Interviewer: The target is immunity protein 8 of a polymorphic toxin system, from an unclassified Frondihabitans, possibly just one domain: MTSQWTVQRFFDEIVPSAVLPAIATLLTPSERASVRIRIVDWEGADVSGETPIGENELMLEVTVLGEACGQYLFAPESVEEFERRFYNGLQDFISESTFGWGQLRGPVLPLSLDES

The starting binder is a nanobody, numbered sequentially along its chain: QVQLVESGGGLVQAGGSLRLSCAASGFTRPIDRVHWYRQAPGKEREWVAAIYMEDGSTHYADSVKGRFTISRDNAKNTVYLQMNSLKPEDTAVYYCNVMAFITPFIVKIYWGQGTQVTVSS

Predicted starting complex, target first:
């Protein structure tokens, strides 16, 4: 992935291949029905689809049943690195959320990240 | 168990001052940054100021630069917004927004319920 990712390309390609499968694996049907996904800038505002990812402070915001997490979007980051990070982050977010407090959902993926 | 409590709002004459507080409790993980937002009736929510907790750096919207100061007291786990030289256009509900790390790359986002600031002319 040598070309620069834009917000539109991320929604067209990465969300269906990495984000939605993690949501389907880790959330119940009612939780999934509540999901909202946005990419926002440092002020919390929506950005244009042409906005480059990695050159600006952008956050992928995911809201489930009114509770939200944000994941910073980096460059360079491979799609595989993002997929693992998003899955594990969503898993951790659920366990810290009111709706999923203390639950460990889904299989635990091997991580090369020791950043906690 | 996480709680955000805003306080310090009220009615003040133009040219006056108020100090808003955002007291955070129950956080077991480091806070990345704290924002203040405001929303006037019939208007979209507007970003006001931010403080990054790692280095203490501060940022302000142009409309409040020189008049507002965001600061923190780490011992009390509280962030403040000092608002000086208030104008009627500063009238709004002010919201505290806290982003706290779940991991180094992922934050949980918390909103306060807001505190009303009314500036009379």

How does it sit?

Designer: Its CDR3 pairs backbone to backbone with the target strand at Ala68, Gly70 and Tyr72, and leans on the neighbouring helix. CDR1 reaches target Glu57, Tyr72 and Glu96, while the framework meets Trp42 and Glu43. All structures and outcomes here come from computation, not measurement.

Interviewer: What does leucine in place of the binder's Arg33 do?

Designer: It ties with the baseline in silico. CDR1 gives up a salt bridge to target Glu57 and a hydrogen bond to Tyr72, so these seem dispensable.

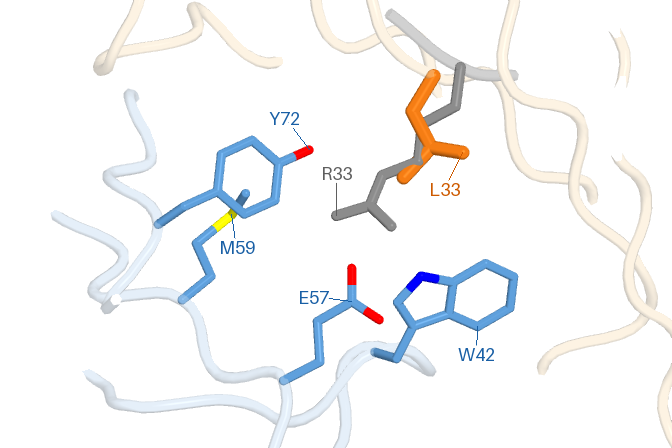
Leucine at 33 near target Glu57 and Tyr72, with old side chains gray, new ones orange and target residues blue. In every panel, a dashed line is a polar contact in that particular model; some don't hold up in repeat predictions, and the text doesn't count them.

Interviewer: And lysine in place of Arg29, asparagine in place of Arg33 and methionine in place of Lys108?

Designer: The prediction holds level. Salt bridges to target Glu96, Glu57 and Glu67 vanish, while methionine still packs against Phe93. Charge pairing apparently matters little here.

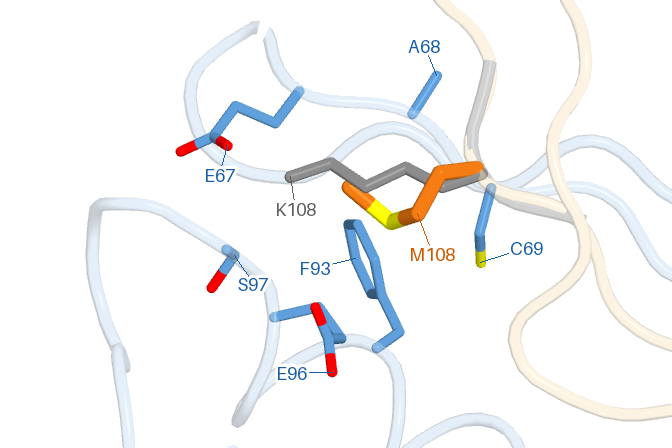
Methionine at 108 near target Glu67, Phe93 and Glu96.

Interviewer: Valine in place of Arg33, asparagine in place of Ile102 and arginine in place of Pro104?

Designer: That candidate underperforms badly in silico. Polar asparagine leaves target Phe93, arginine finds no steady partner, and binder Phe105 loses its backbone bond to target Tyr72. CDR3 may be unsettled, though no single mutation can be blamed.

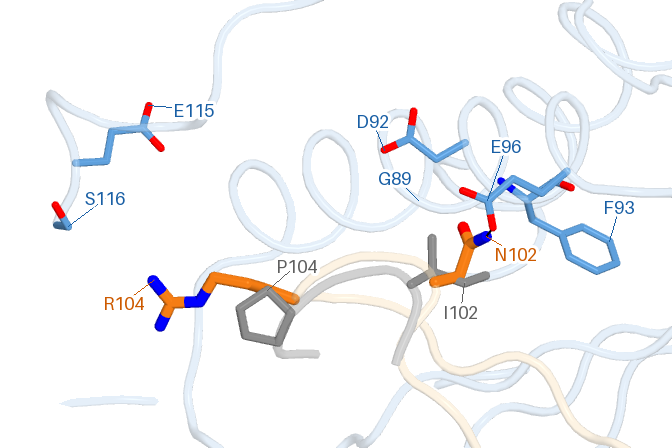
Asparagine at 102 and arginine at 104, with target Asp92, Phe93 and Glu96.

Interviewer: Serine in place of Asp32, tryptophan in place of Tyr52 and serine in place of Ile109?

Designer: Together they underperform by a wide margin. Ser109 keeps its backbone bond to target Ala68 but no longer covers Glu61 or Cys69. Tryptophan trades a bond to Glu57 for packing on Trp42 and Tyr72, and binder Phe105 again loses its backbone bond.

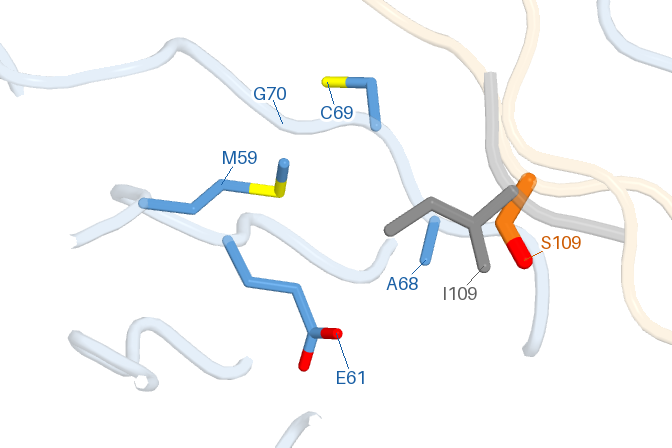
Serine at 109 near target Glu61, Ala68 and Cys69.

Interviewer: Leucine in place of Phe105?

Designer: No real change. Leucine preserves the backbone bond to target Tyr72 and the packing against Phe74 and Arg85, so the ring looks optional.

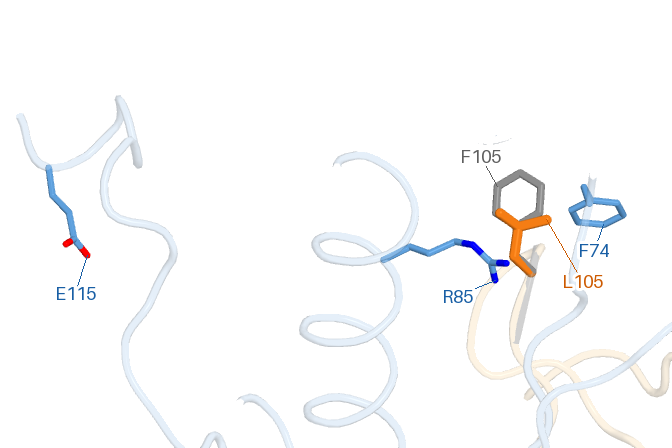
Leucine at 105 near target Phe74 and Arg85.

Interviewer: Threonine in place of Ile102, phenylalanine in place of Val107 and leucine in place of Ile109?

Designer: In silico it underperforms severely, and no reliable binding arrangement emerges. Val107 sits against target Met59 and Gly70, where a ring might not fit, but there are no new contacts to confirm that.

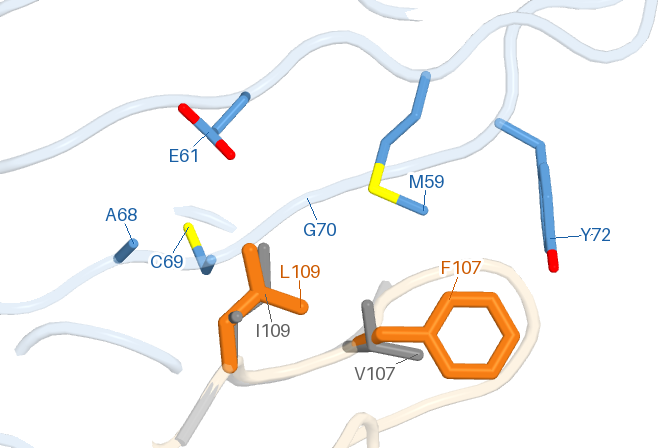
Phenylalanine at 107 and leucine at 109, with target Met59, Ala68 and Gly70.

Interviewer: Histidine in place of Tyr52, in CDR2?

Designer: It comes out even. Histidine only grazes target Glu57, suggesting that tyrosine's hydrogen bond adds little.

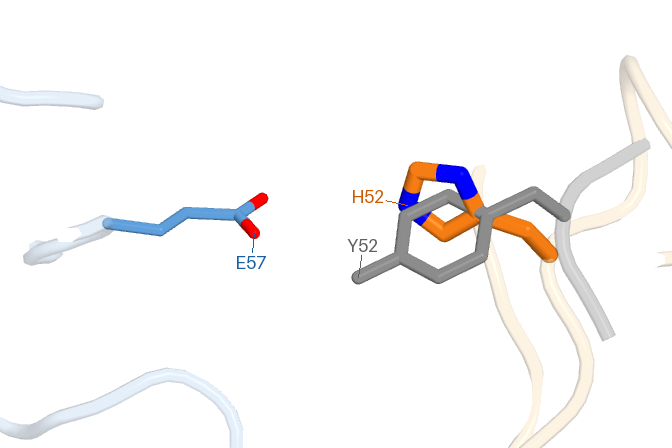
Histidine at 52 near target Glu57.

Interviewer: Phenylalanine in place of Ile106?

Designer: This outperforms the baseline in silico and replaces it. Isoleucine touches target Gln71 and Gly89; the ring also reaches Cys69, Gly70, Phe86 and Leu90. It probably fills a hollow between strand and helix, where the glycines leave room.

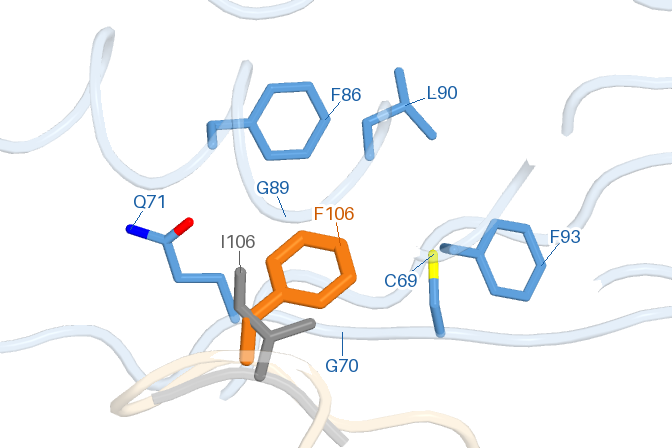
Phenylalanine at 106 among target Cys69, Gly70, Phe86, Gly89 and Leu90.

Interviewer: Isoleucine in place of Tyr52, phenylalanine in place of Met99 and isoleucine in place of Thr103?

Designer: The trio outperforms in silico and joins Phe106 in the baseline. Where threonine hardly meets the target helix, Ile103 lies against Arg85, Asn88 and Gly89, and binder Pro104 gains a backbone bond to that arginine. Ile52 packs on target Trp42, and Phe99 keeps the Met59 contact. Added nonpolar packing plausibly helps, but the credit is shared.

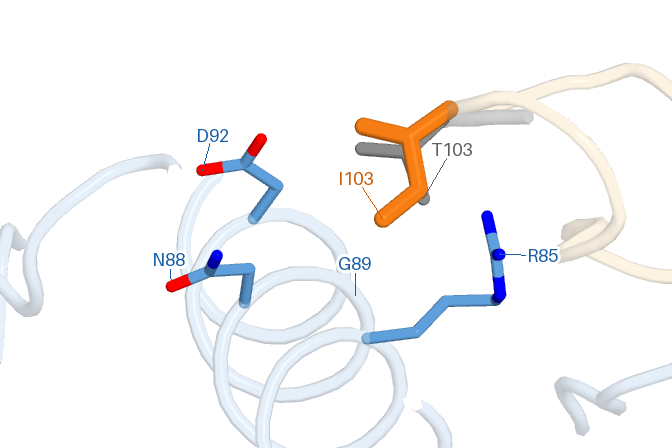
Isoleucine at 103 near target Arg85, Asn88 and Gly89.

Interviewer: Histidine in place of Arg29, leucine in place of Ile102 and glycine in place of Phe105?

Designer: It matches the baseline. Histidine hydrogen-bonds to target Glu96 in place of the salt bridge, and leucine covers Asp92 and Phe93. Glycine sheds the packing on Phe74 and Arg85 yet keeps the bond to Tyr72, so the backbone seems to be what counts at 105.

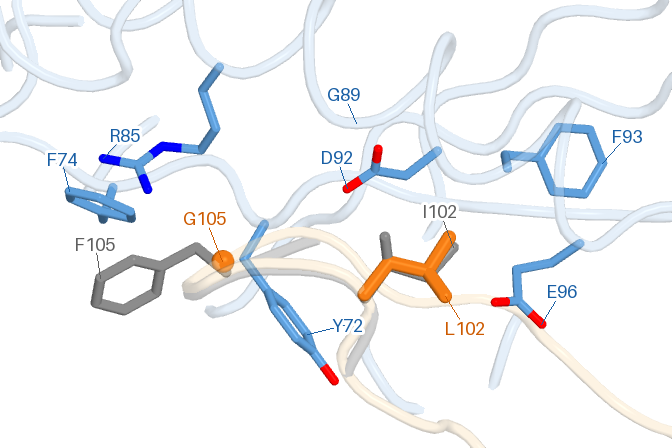
Leucine at 102 and glycine at 105, with target Tyr72, Phe74, Asp92 and Phe93.

Interviewer: Tryptophan in place of Ile102?

Designer: Alone, it underperforms heavily in silico. The side chain shifts from target Asp92 to Glu96, which loses its contacts with binder Arg29. Since other candidates tolerate losing that salt bridge, excess bulk is the likelier cause.

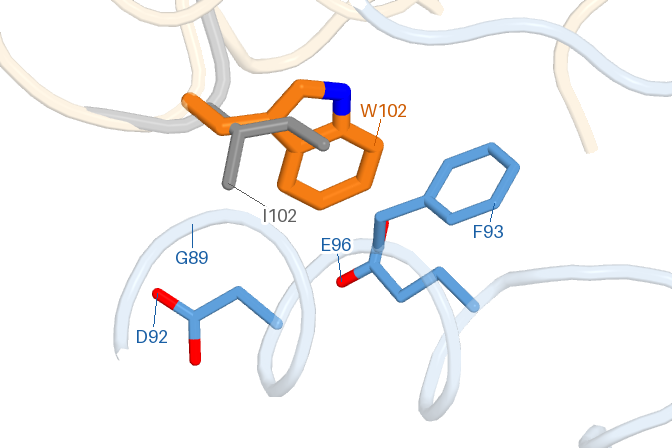
Tryptophan at 102 near target Asp92 and Glu96.

Interviewer: Proline in place of His59, with leucine in place of both Phe105 and Ile109?

Designer: The result is a draw. Proline still meets target Trp42, both leucines keep their backbone bonds, and Leu109 adds Met59. That points away from Leu109 as the cause of the earlier unreliable arrangement.

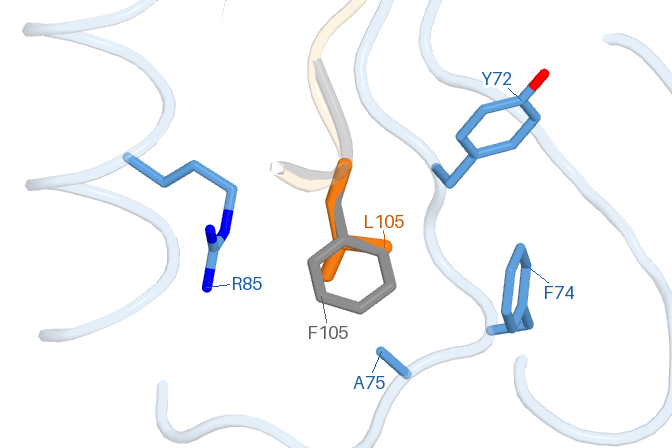
Leucine at 105 near target Tyr72, Phe74 and Arg85.

Interviewer: Methionine in place of His35, asparagine in place of Phe99 and leucine in place of Val107?

Designer: This combination underperforms in silico. The methionine scarcely reaches target Trp42, and both CDR3 replacements give up packing on target Met59, with leucine moving to Tyr72. Uncovering that nonpolar patch may be the cost.

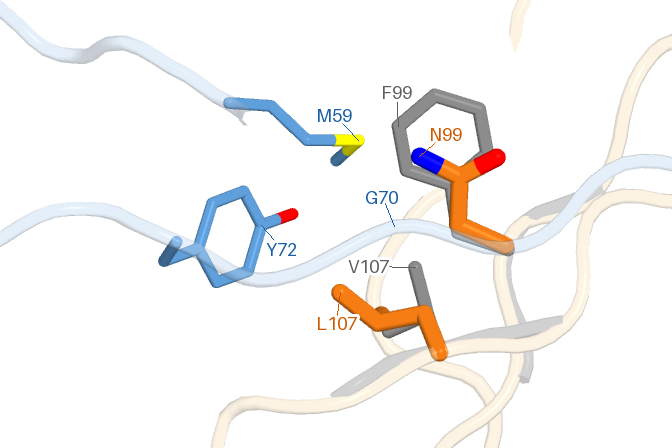
Asparagine at 99 and leucine at 107, with target Met59, Gly70 and Tyr72.

Interviewer: Isoleucine in place of Pro104, histidine in place of Phe106 and tyrosine in place of Ile109?

Designer: The candidate underperforms. Position 104 loses its backbone bond to target Arg85, and the smaller, more polar histidine misses Phe86. Tyrosine's new hydrogen bond to Glu61 apparently does not compensate.

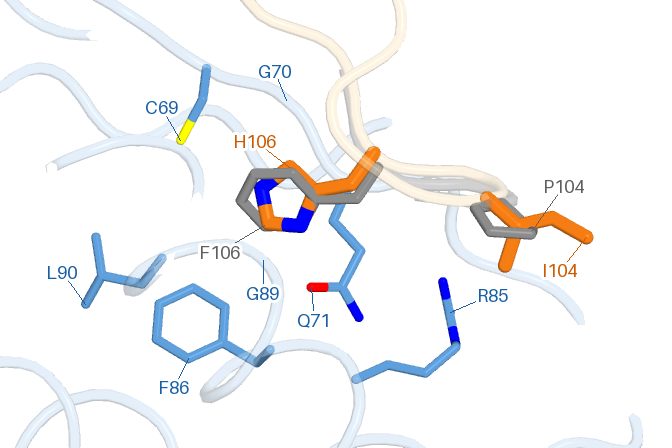
Isoleucine at 104 and histidine at 106, with target Arg85, Phe86 and Gly89.

Interviewer: Phenylalanine in place of His59?

Designer: The prediction barely moves. Either ring rests against target Trp42, as proline does, so this position seems permissive.

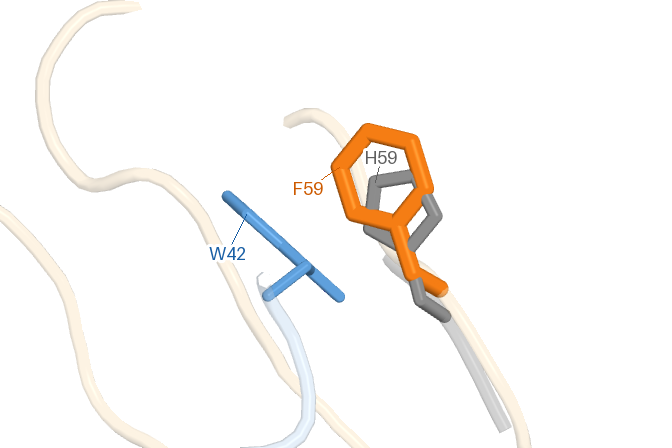
Phenylalanine at 59 near target Trp42.

Interviewer: Glutamate in place of Asp32, with leucine in place of both Ile52 and Pro104?

Designer: It keeps pace with the baseline. Glutamate retains the hydrogen bond to target Tyr72, while the leucines only brush Trp42 and Arg85. The backbone bond from 104 therefore looks expendable.

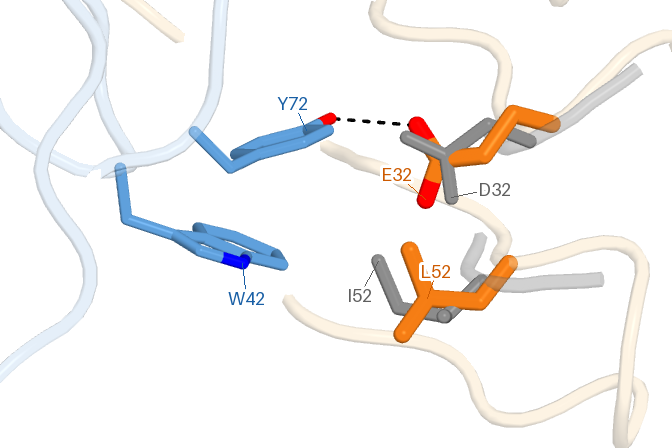
Glutamate at 32 and leucine at 52, with target Trp42 and Tyr72.

Interviewer: Tyrosine in place of Phe101?

Designer: The effect is neutral. Phenylalanine just skims target Tyr72, and tyrosine has no lasting contact, so little is at stake.

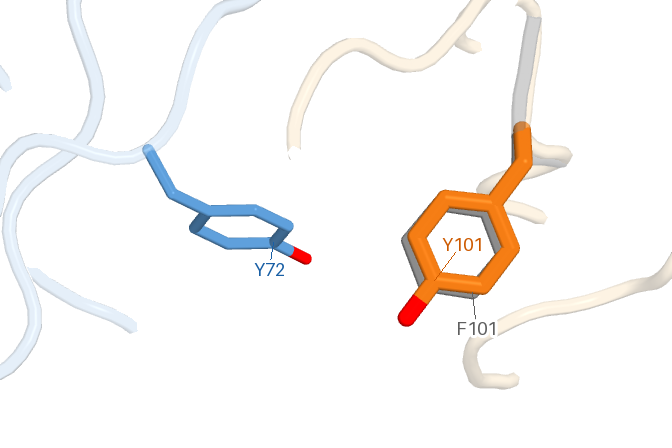
Tyrosine at 101, with target Tyr72.

Interviewer: Phenylalanine in place of Ile52, proline in place of Phe105 and lysine in place of Phe106?

Designer: In silico, this underperforms sharply. Phe52 still packs on target Trp42, and proline retains a backbone bond to Tyr72. Lysine, however, abandons Cys69, Gly70 and Phe86, and binder Ile103 loses target Arg85 and Asn88. A charge probably suits that hollow poorly, though proline could also strain the loop.

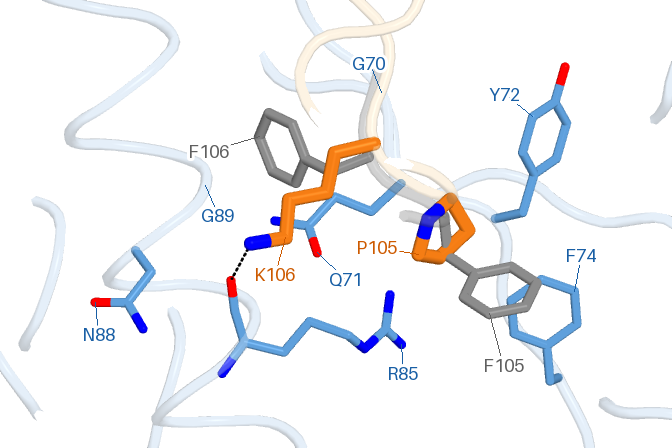
Proline at 105 and lysine at 106, with target Gly70, Tyr72, Arg85 and Gly89.

Interviewer: Which design is best overall?

Designer: The one carrying Ile52, Phe99, Ile103 and Phe106. It far outperforms the start in silico, with a confidently predicted interface: QVQLVESGGGLVQAGGSLRLSCAASGFTRPIDRVHWYRQAPGKEREWVAAIIMEDGSTHYADSVKGRFTISRDNAKNTVYLQMNSLKPEDTAVYYCNVFAFIIPFFVKIYWGQGTQVTVSS

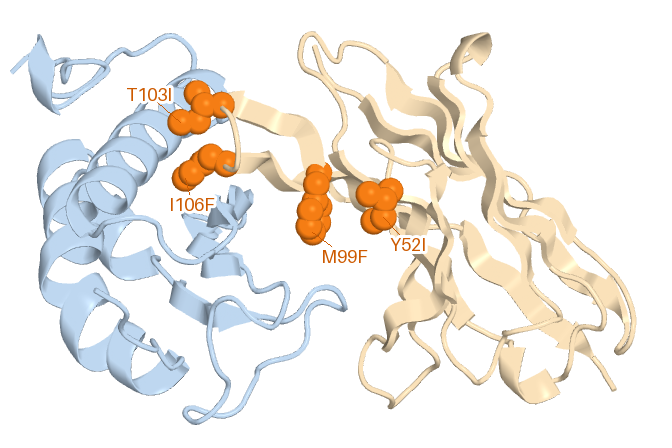
The final complex, target pale blue and binder pale orange, with changed side chains as orange spheres.

Interviewer: What does this target want from a binder?

Designer: The predictions favor a CDR3 whose backbone at 105, 107 and 109 pairs with the target strand, with nonpolar side chains around it. The clearest gain is phenylalanine at 106, between strand and helix. Binder position 102 suits isoleucine or leucine, and tryptophan should be avoided there.

Evidence from combined mutations also favors isoleucine at 103 against the helix, a hydrophobic residue at 99 and compact valine at 107 over target Met59, and isoleucine or leucine at 109. It argues, less certainly, against polar residues at 99, 102, 106 and 109, and against extra bulk at 107. The salt bridges and the side chains at binder 59 and 105 are more negotiable: predicted binding seems to depend chiefly on backbone pairing and snug packing.